# Reading antibody edits against an autophagy-related protein

A loop proline, flanked by a tyrosine and a threonine, marks this site on an autophagy-related protein from a viral metagenome. The binder is an antibody Fv. All structures and binding effects here are computed, and none is measured.

Target sequence: MFSRSKSSKSSSASMTKEFKERVPLEERKQQSKNILTKYPTSVPIYIDSSSMSKVIDKPKFVIPDGFTIGQLMISIRMRMKMNPATALFIFIDNHLIPVTKVISSMYESHKDEDGFMYICCSEENTFG

Starting design: VH: QVQLKQSDAELVKPGASVKISCKASGYTFTTRGMHWVKQKPEQGLDWIGYIEPEYDVIKYNEKFKDKVTLTADKSSSTASMHLNSLTSEDSAVYFCKRYIGVVDYWGQGTTLTVSS VL: DILMTQSHKFMSTSVGDRVSITCKASQDINVYLAWYQQKPGRSPKVLIYSATSRQTGVPDRFTGSGSGTDFTLTISNVQSEDLTDYFCQQTYVYPVTFGVGTKLELK

Backbone model:
Amino acid sequence: MFSRSKSSKSSSASMTKEFKERVPLEERKQQSKNILTKYPTSVPIYIDSSSMSKVIDKPKFVIPDGFTIGQLMISIRMRMKMNPATALFIFIDNHLIPVTKVISSMYESHKDEDGFMYICCSEENTFG
Amino acid sequence: QVQLKQSDAELVKPGASVKISCKASGYTFTTRGMHWVKQKPEQGLDWIGYIEPEYDVIKYNEKFKDKVTLTADKSSSTASMHLNSLTSEDSAVYFCKRYIGVVDYWGQGTTLTVSS
Amino acid sequence: DILMTQSHKFMSTSVGDRVSITCKASQDINVYLAWYQQKPGRSPKVLIYSATSRQTGVPDRFTGSGSGTDFTLTISNVQSEDLTDYFCQQTYVYPVTFGVGTKLELK
Repeated sequence: MFSRSKSSKSSSASMTKEFKERVPLEERKQQSKNILTKYPTSVPIYIDSSSMSKVIDKPKFVIPDGFTIGQLMISIRMRMKMNPATALFIFIDNHLIPVTKVISSMYESHKDEDGFMYICCSEENTFG
Repeated sequence: QVQLKQSDAELVKPGASVKISCKASGYTFTTRGMHWVKQKPEQGLDWIGYIEPEYDVIKYNEKFKDKVTLTADKSSSTASMHLNSLTSEDSAVYFCKRYIGVVDYWGQGTTLTVSS
Repeated sequence: DILMTQSHKFMSTSVGDRVSITCKASQDINVYLAWYQQKPGRSPKVLIYSATSRQTGVPDRFTGSGSGTDFTLTISNVQSEDLTDYFCQQTYVYPVTFGVGTKLELK
């Protein structure tokens, strides 16, 4: 009598899916291009917080390409006003990313065809 | 293993045009663009512009937009800078540079001398 | 355009000293600042990026500090090979701009 009706969905990454469905590829390319051509050493990052207890209001970040993932996590915590006791984990392509990785190197290998690097964040060390 | 090899020094007369090339190897040429920088003795460094072939973007410093034309040839991984209507004020060392941020790869420099 | 000001074109020091070179931006550039070293006849070499991050291979006697508008490159235990030119560059917005440089000389 106690099957858990699961309403979860893998509608995880649902912010990314919604963004890509709402905004056509050419417009997304133009958005990332505008950032890359305005800011010499910044990269456009899209933070998908759909797996977090609170969804981020402004998911597009312009981040210095010399930041580490750890420095990006600080920026995410500040924008989301996260409780210091709440864990934060960063995933690209479903892989947990070490805090010492430099954004510049991650961007070149993980950027989407639209020019954004999509990053999923979670309060648990497993994605999903 | 990223290498930027620039064309040889040029000695030219006022009014002429010149093309300075920068051949890239050891990376995917089209990412993050190729920047150009002018260095005159005692006057420091000026950013000229960049060309980014992936997005078909060329951006010029307004100071140079009527002097310089930037091009890139993806098949040869070569960026080029064409300077027109040369004067003695164009005498300088010109550098190509991949990225302007974290990664620091400069060409060896090309000395341009404009002399009558 | 963002003006980058290095207040001293020349600074005198001795081997073993500690010296600080300053750079001021005409507007807030957050941490979007690089420090370069350039020896005569050579291409510039980045020492510090993002205001405080030391580039690979740069000795730990080079330290960058500051954010916003005021930035400092500190060289501790100056070596004879450090007696050359240093300049800052903002990388916040186009056109990227450079300080005119500070030449570090033997006292």

Numbering runs sequentially along each chain. Binder residues are labelled heavy or light, and all others belong to the target. Each step is made on, and compared with, the working design, meaning the best so far.

## Lysine in place of light Tyr32

Q: Does lysine in place of light Tyr32 leave predicted binding unchanged?

A: No, predicted binding falls sharply. This CDR-L1 tyrosine hydrogen-bonds to target Ser42 and rests against Pro64, whereas the lysine variant cannot be placed reliably. A flexible, charged chain is probably a poor substitute for the ring and its hydroxyl.

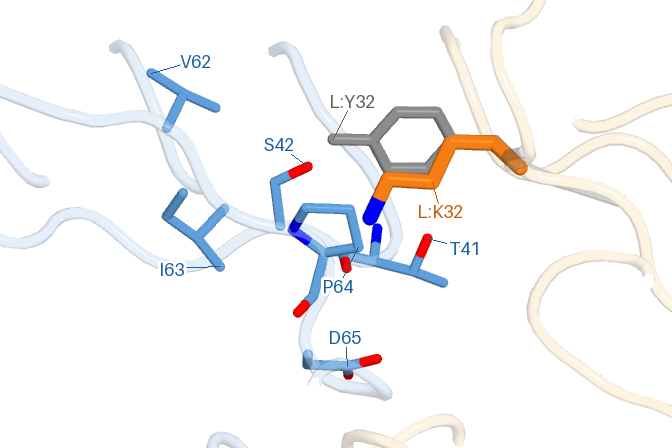
Lysine (orange) in place of light Tyr32 (gray), overlaid on the earlier pose near target Ser42 and Pro64 (blue). The close-ups each come from a single predicted structure, whose polar contacts are dashed; the description keeps to bonds found in a majority of the models.

## Lysine in place of heavy Val102

Q: Which better describes the variant with lysine in place of heavy Val102: a stronger predicted binder, or a weaker one?

A: A much weaker one, by prediction. The CDR-H3 valine lies against target Asp65 and Gly66. Lysine could in principle pair with the aspartate, yet no dependable complex emerges, perhaps because the longer chain lacks room.

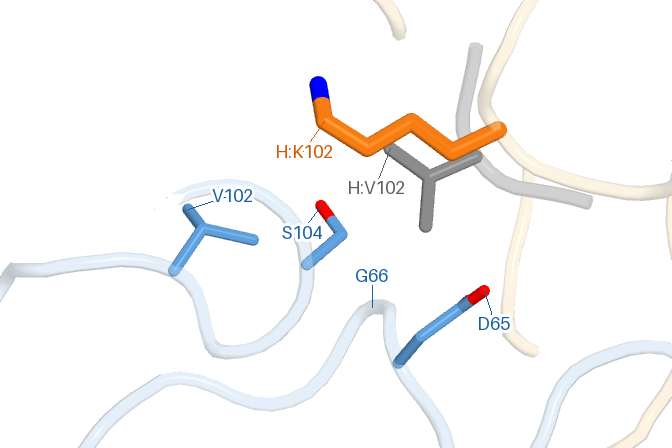
Lysine in place of heavy Val102, near target Asp65 and Gly66.

## Phenylalanine in place of heavy Tyr50 and Tyr99

Q: How does phenylalanine in place of both heavy Tyr50 and heavy Tyr99 compare with the working design?

A: It probably matches it. In CDR-H2, heavy position 50 goes from grazing target Leu36 and Thr37 to packing against Thr37. In CDR-H3, heavy position 99, previously without a steady partner, meets Thr41, and heavy Gly101 gains a backbone hydrogen bond to Asp65. Added contacts need not mean a better design.

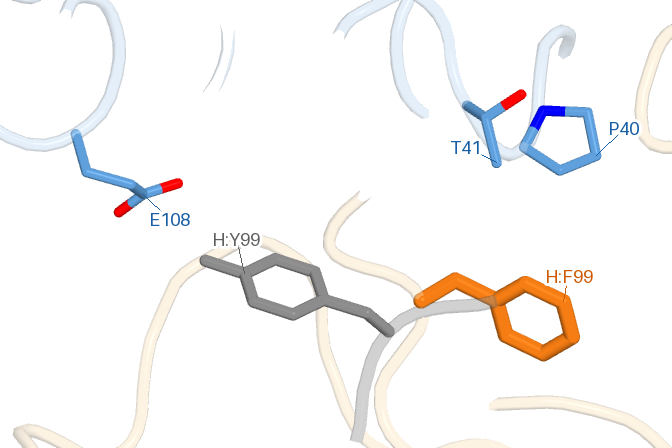
Phenylalanine in place of heavy Tyr99, near target Pro40 and Thr41.

## Threonine in place of heavy Ile100

Q: Should I prioritize threonine in place of heavy Ile100?

A: There is no particular reason to; predicted binding is about the same. This CDR-H3 position trades packing against target Pro40 and Thr41 for a backbone hydrogen bond to Ser104, and the two may offset each other.

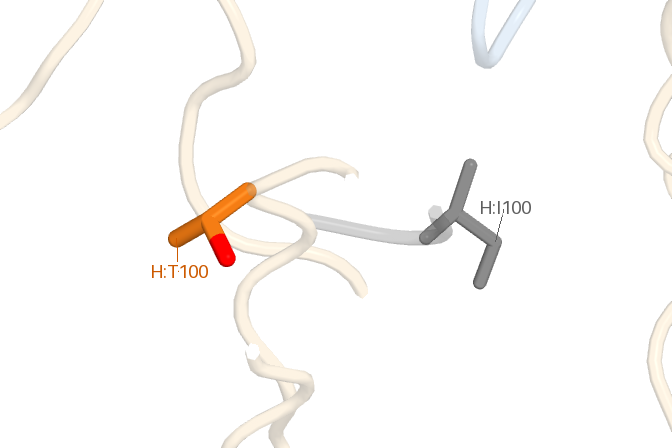
Threonine in place of heavy Ile100, with the old binder overlaid on the new pose.

## Asparagine in place of heavy Tyr50

Q: With asparagine in place of heavy Tyr50, would the binder be expected to lose grip?

A: No, its predicted grip tightens, and this becomes the working design. The tyrosine only brushes target Leu36 and Thr37, asparagine makes no lasting contact, and heavy Arg32 loses its salt bridge to Asp65. The contacts do not explain the gain.

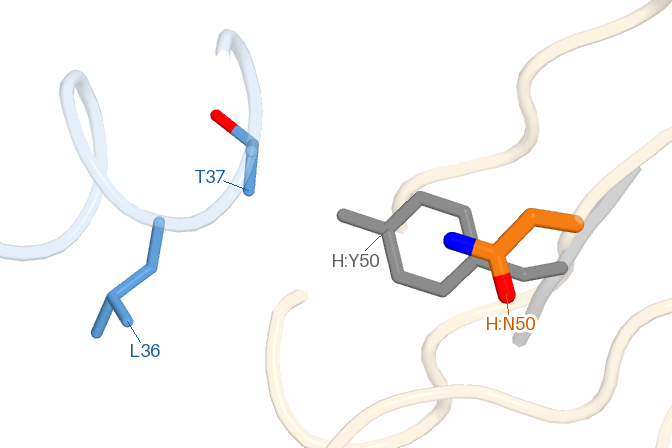
Asparagine in place of heavy Tyr50, near target Leu36 and Thr37.

## Phenylalanine in place of light Tyr49, isoleucine in place of light Thr91

Q: Is the binder improved by phenylalanine in place of light Tyr49 and isoleucine in place of light Thr91?

A: It appears not; predicted binding worsens greatly. Either ring at light framework position 49 contacts target Gly66. In CDR-L3, isoleucine still touches Thr41 but loses threonine's backbone and side-chain hydrogen bonds to it.

Heavy Ile100 also parts from Pro40, and heavy Val102 from Asp65 and Ser104, although heavy Arg32 regains its salt bridge. The missing hydrogen bonds are a plausible cause, but neither edit is tested alone.

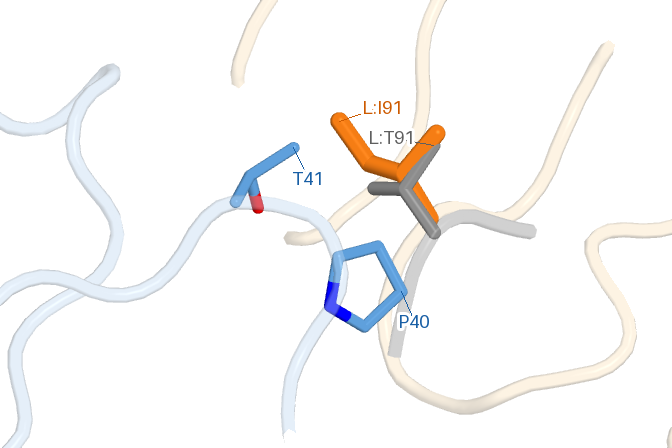
Isoleucine in place of light Thr91, near target Pro40 and Thr41.

## Isoleucine in place of heavy Tyr55

Q: Does isoleucine in place of heavy Tyr55 leave computed binding unchanged?

A: No, computed binding goes up, and the edit is carried forward. This CDR-H2 position keeps its backbone hydrogen bond to target Lys33 and its packing against Leu36, while giving up Thr37. Elsewhere, heavy Glu54 forms a salt bridge with Lys111, heavy Val57 reaches Lys33, and light Tyr92 meets Tyr39. A smaller hydrophobic side chain may let the antibody settle better against the target helix.

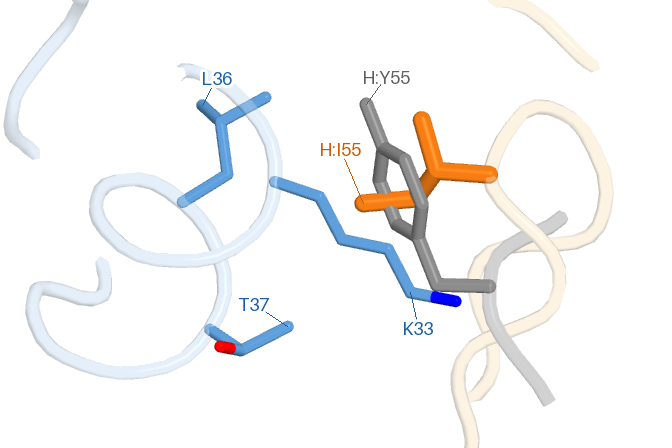
Isoleucine in place of heavy Tyr55, near target Lys33, Leu36 and Thr37.

## Aspartate in place of light Tyr94

Q: Does aspartate in place of light Tyr94 give a stronger predicted binder, or a weaker one?

A: A far weaker one is predicted. The CDR-L3 tyrosine spans target Thr37, Lys38 and Pro40, where helix turns into loop. Aspartate yields no trustworthy arrangement, presumably because a short, charged group cannot replace that broad surface.

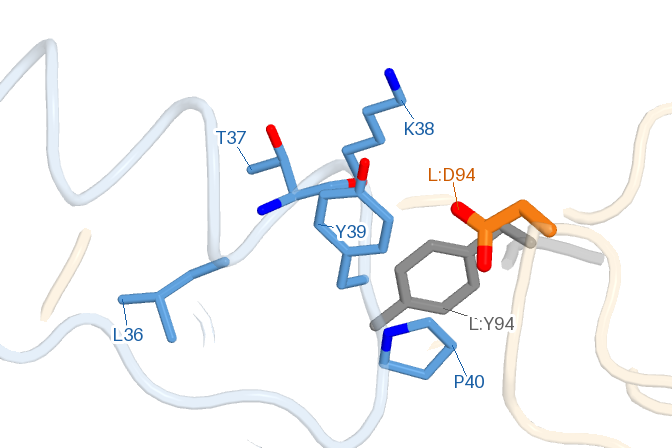
Aspartate in place of light Tyr94, overlaid on the earlier pose near target Thr37, Lys38 and Pro40.

## Valine in place of heavy Thr31, arginine in place of heavy Gly101

Q: How do valine in place of heavy Thr31 and arginine in place of heavy Gly101 affect the binder?

A: It probably underperforms the working design by a wide margin, and its placement becomes uncertain. The CDR-H1 threonine hydrogen-bonds to target Glu108, while the CDR-H3 glycine skims Thr41 and Asp65. Valine lacks the hydroxyl and arginine may crowd the interface, but their effects cannot be separated.

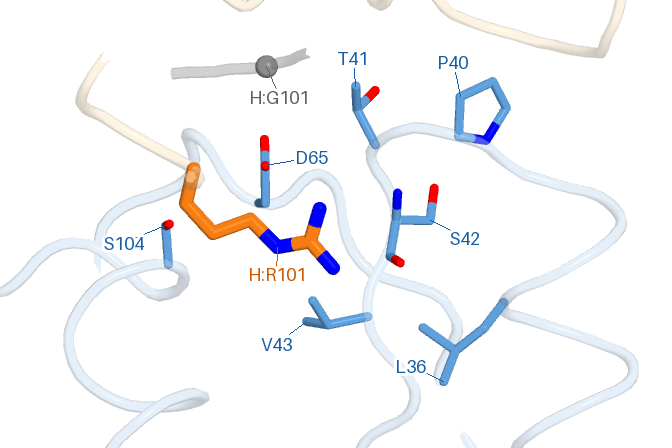
Arginine in place of heavy Gly101, overlaid on the earlier pose near target Thr41 and Asp65.

## Phenylalanine in place of light Tyr32

Q: Should I prioritize phenylalanine in place of light Tyr32?

A: No, deprioritize it; predicted binding falls. The ring still covers target Pro64, but the hydrogen bond to Ser42 disappears, and light Tyr92 loses Tyr39. The drop is milder than with lysine, suggesting that ring and hydroxyl both contribute.

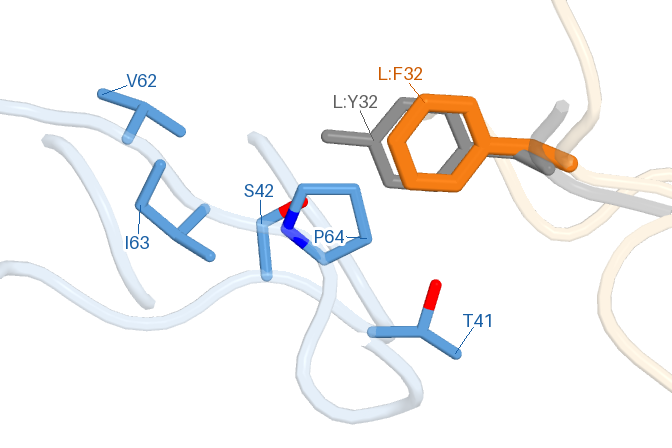
Phenylalanine in place of light Tyr32, near target Ser42 and Pro64.

## Isoleucine in place of light Tyr92

Q: With isoleucine in place of light Tyr92, would the modelled binder lose grip?

A: Yes, its modelled grip loosens. The CDR-L3 tyrosine packs against target Tyr39, whereas isoleucine only grazes Lys38, Tyr39 and Pro40. An aromatic ring seems to reach this neighbor better than a shorter, branched chain.

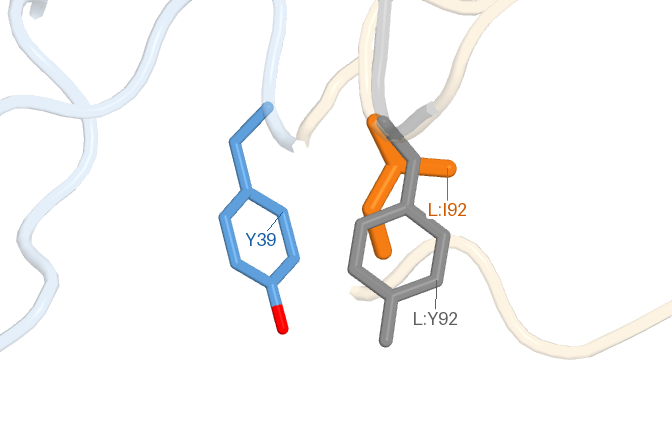
Isoleucine in place of light Tyr92, near target Tyr39.

## Aspartate in place of heavy Glu54, threonine in place of light Ser50

Q: Is the binder improved by aspartate in place of heavy Glu54 and threonine in place of light Ser50?

A: It appears so; predicted binding rises, and both edits join the working design. In CDR-H2, the shorter acid reduces the salt bridge with target Lys111 to a marginal contact. In CDR-L2, threonine sits against Gly66 and Phe67, which serine hardly reaches. Its extra methyl may fill a gap, though the gain belongs to the pair.

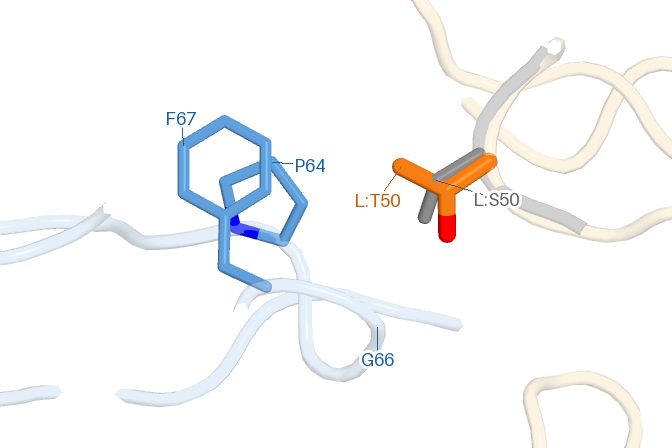
Threonine in place of light Ser50, near target Pro64, Gly66 and Phe67.

## Proline in place of light Tyr94

Q: Does proline in place of light Tyr94 leave expected binding unchanged?

A: No, expected binding drops steeply. Tyrosine covers target Thr37, Lys38 and Pro40, while proline gives no convincing complex. Proline may distort the loop, but the similar result with aspartate points to the missing ring.

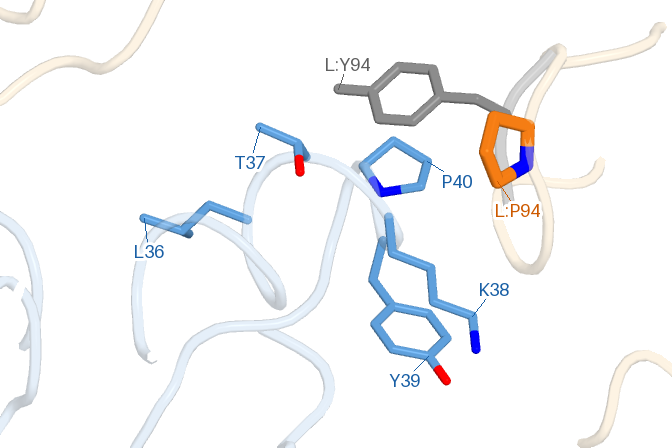
Proline in place of light Tyr94, overlaid on the earlier pose near target Thr37, Lys38 and Pro40.

## Glutamine in place of heavy Asp54

Q: Does glutamine in place of heavy Asp54 make a stronger predicted binder, or a weaker one?

A: Neither; it is predicted to bind about equally. A faint contact with target Lys111 becomes a hydrogen bond, while heavy Arg32 loses its bond to the Pro40 backbone. A negative charge seems dispensable here.

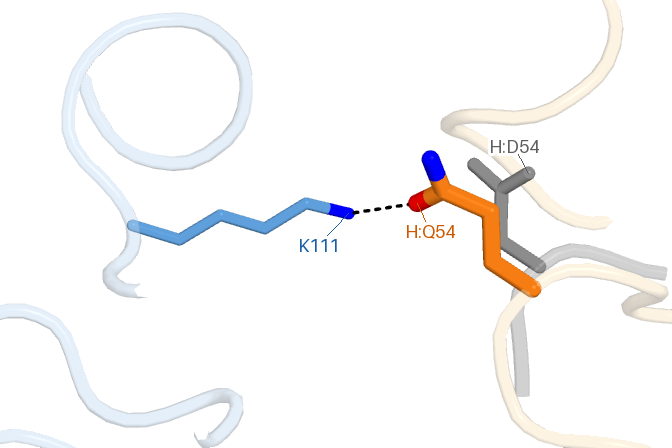
Glutamine in place of heavy Asp54, near target Lys111.

## Histidine in place of heavy Thr31

Q: How does histidine in place of heavy Thr31 affect the binder?

A: It probably matches the working design. Packing against target Glu108 replaces the hydrogen bond to it, and heavy Ile100 slips off Pro40. That hydrogen bond appears replaceable.

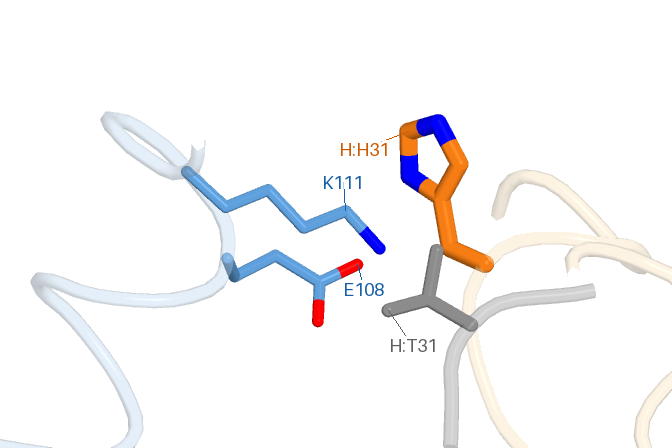
Histidine in place of heavy Thr31, near target Glu108 and Lys111.

## Lysine in place of light Tyr32, serine in place of light Thr50

Q: Should I prioritize lysine in place of light Tyr32 together with serine in place of light Thr50?

A: No; predicted binding falls heavily. Tyrosine engages target Ser42 and Pro64, and threonine engages Gly66 and Phe67, but the variant has no reliable placement. Lysine alone has a similar effect on the starting design, so it probably accounts for much of the loss.

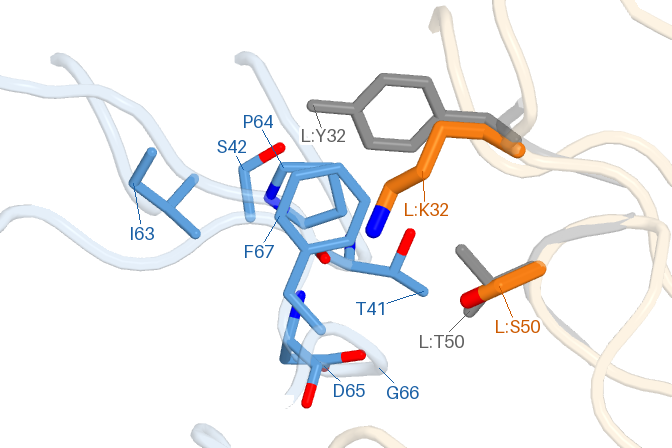
Lysine in place of light Tyr32 and serine in place of light Thr50, overlaid on the earlier pose near target Ser42, Pro64 and Phe67.

## Lysine in place of heavy Thr31

Q: With lysine in place of heavy Thr31, would the binder be expected to lose grip?

A: No, its predicted grip stays about the same. The hydrogen bond to target Glu108 shifts to that residue's backbone. Heavy Asp54 gains a salt bridge with Lys111 while heavy Arg32 loses its bond to the Pro40 backbone, possibly an even trade.

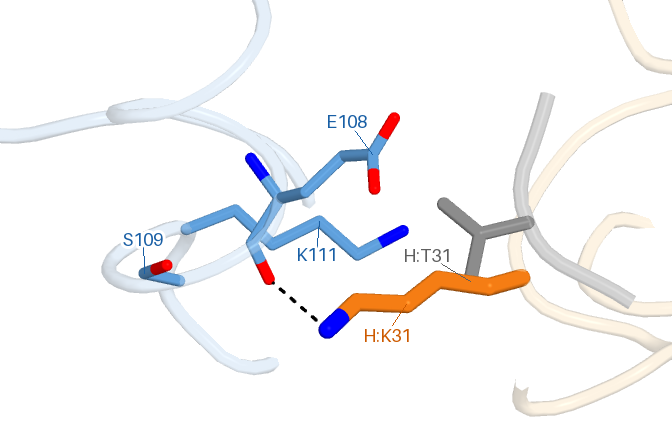
Lysine in place of heavy Thr31, near target Glu108 and Lys111.

## The resulting design

The best design carries heavy Asn50, heavy Asp54, heavy Ile55 and light Thr50. It is predicted to bind far better than the start, with a confidently modelled interface.

Final design: VH: QVQLKQSDAELVKPGASVKISCKASGYTFTTRGMHWVKQKPEQGLDWIGNIEPDIDVIKYNEKFKDKVTLTADKSSSTASMHLNSLTSEDSAVYFCKRYIGVVDYWGQGTTLTVSS VL: DILMTQSHKFMSTSVGDRVSITCKASQDINVYLAWYQQKPGRSPKVLIYTATSRQTGVPDRFTGSGSGTDFTLTISNVQSEDLTDYFCQQTYVYPVTFGVGTKLELK

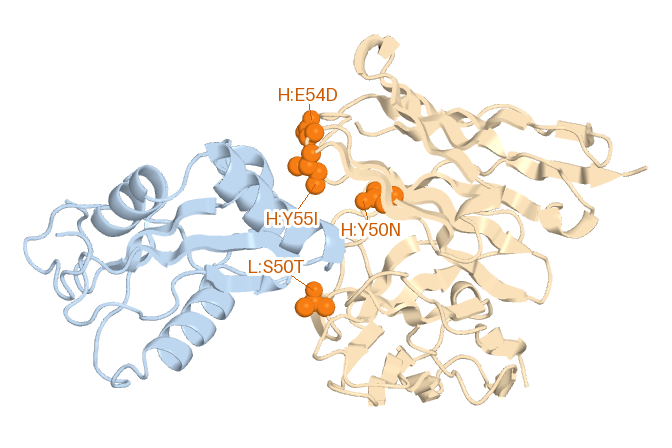
The whole final complex, with the target pale blue, the binder pale orange and the changed side chains as orange spheres.

## What this target wants

The predictions favor light-chain tyrosines at the core: light Tyr32 against target Ser42 and Pro64, light Tyr92 against Tyr39, and light Tyr94 across Thr37, Lys38 and Pro40. Paired edits suggest, less firmly, keeping light Thr91 for hydrogen bonds to Thr41 and light Thr50 for packing against Gly66 and Phe67.

On the heavy chain, they favor asparagine at 50 and isoleucine at 55 over tyrosine, while positions 31 and 54 tolerate several polar side chains. They argue against replacing those core light-chain tyrosines, and against long, positive side chains at heavy 102 and possibly heavy 101, despite the nearby target Asp65.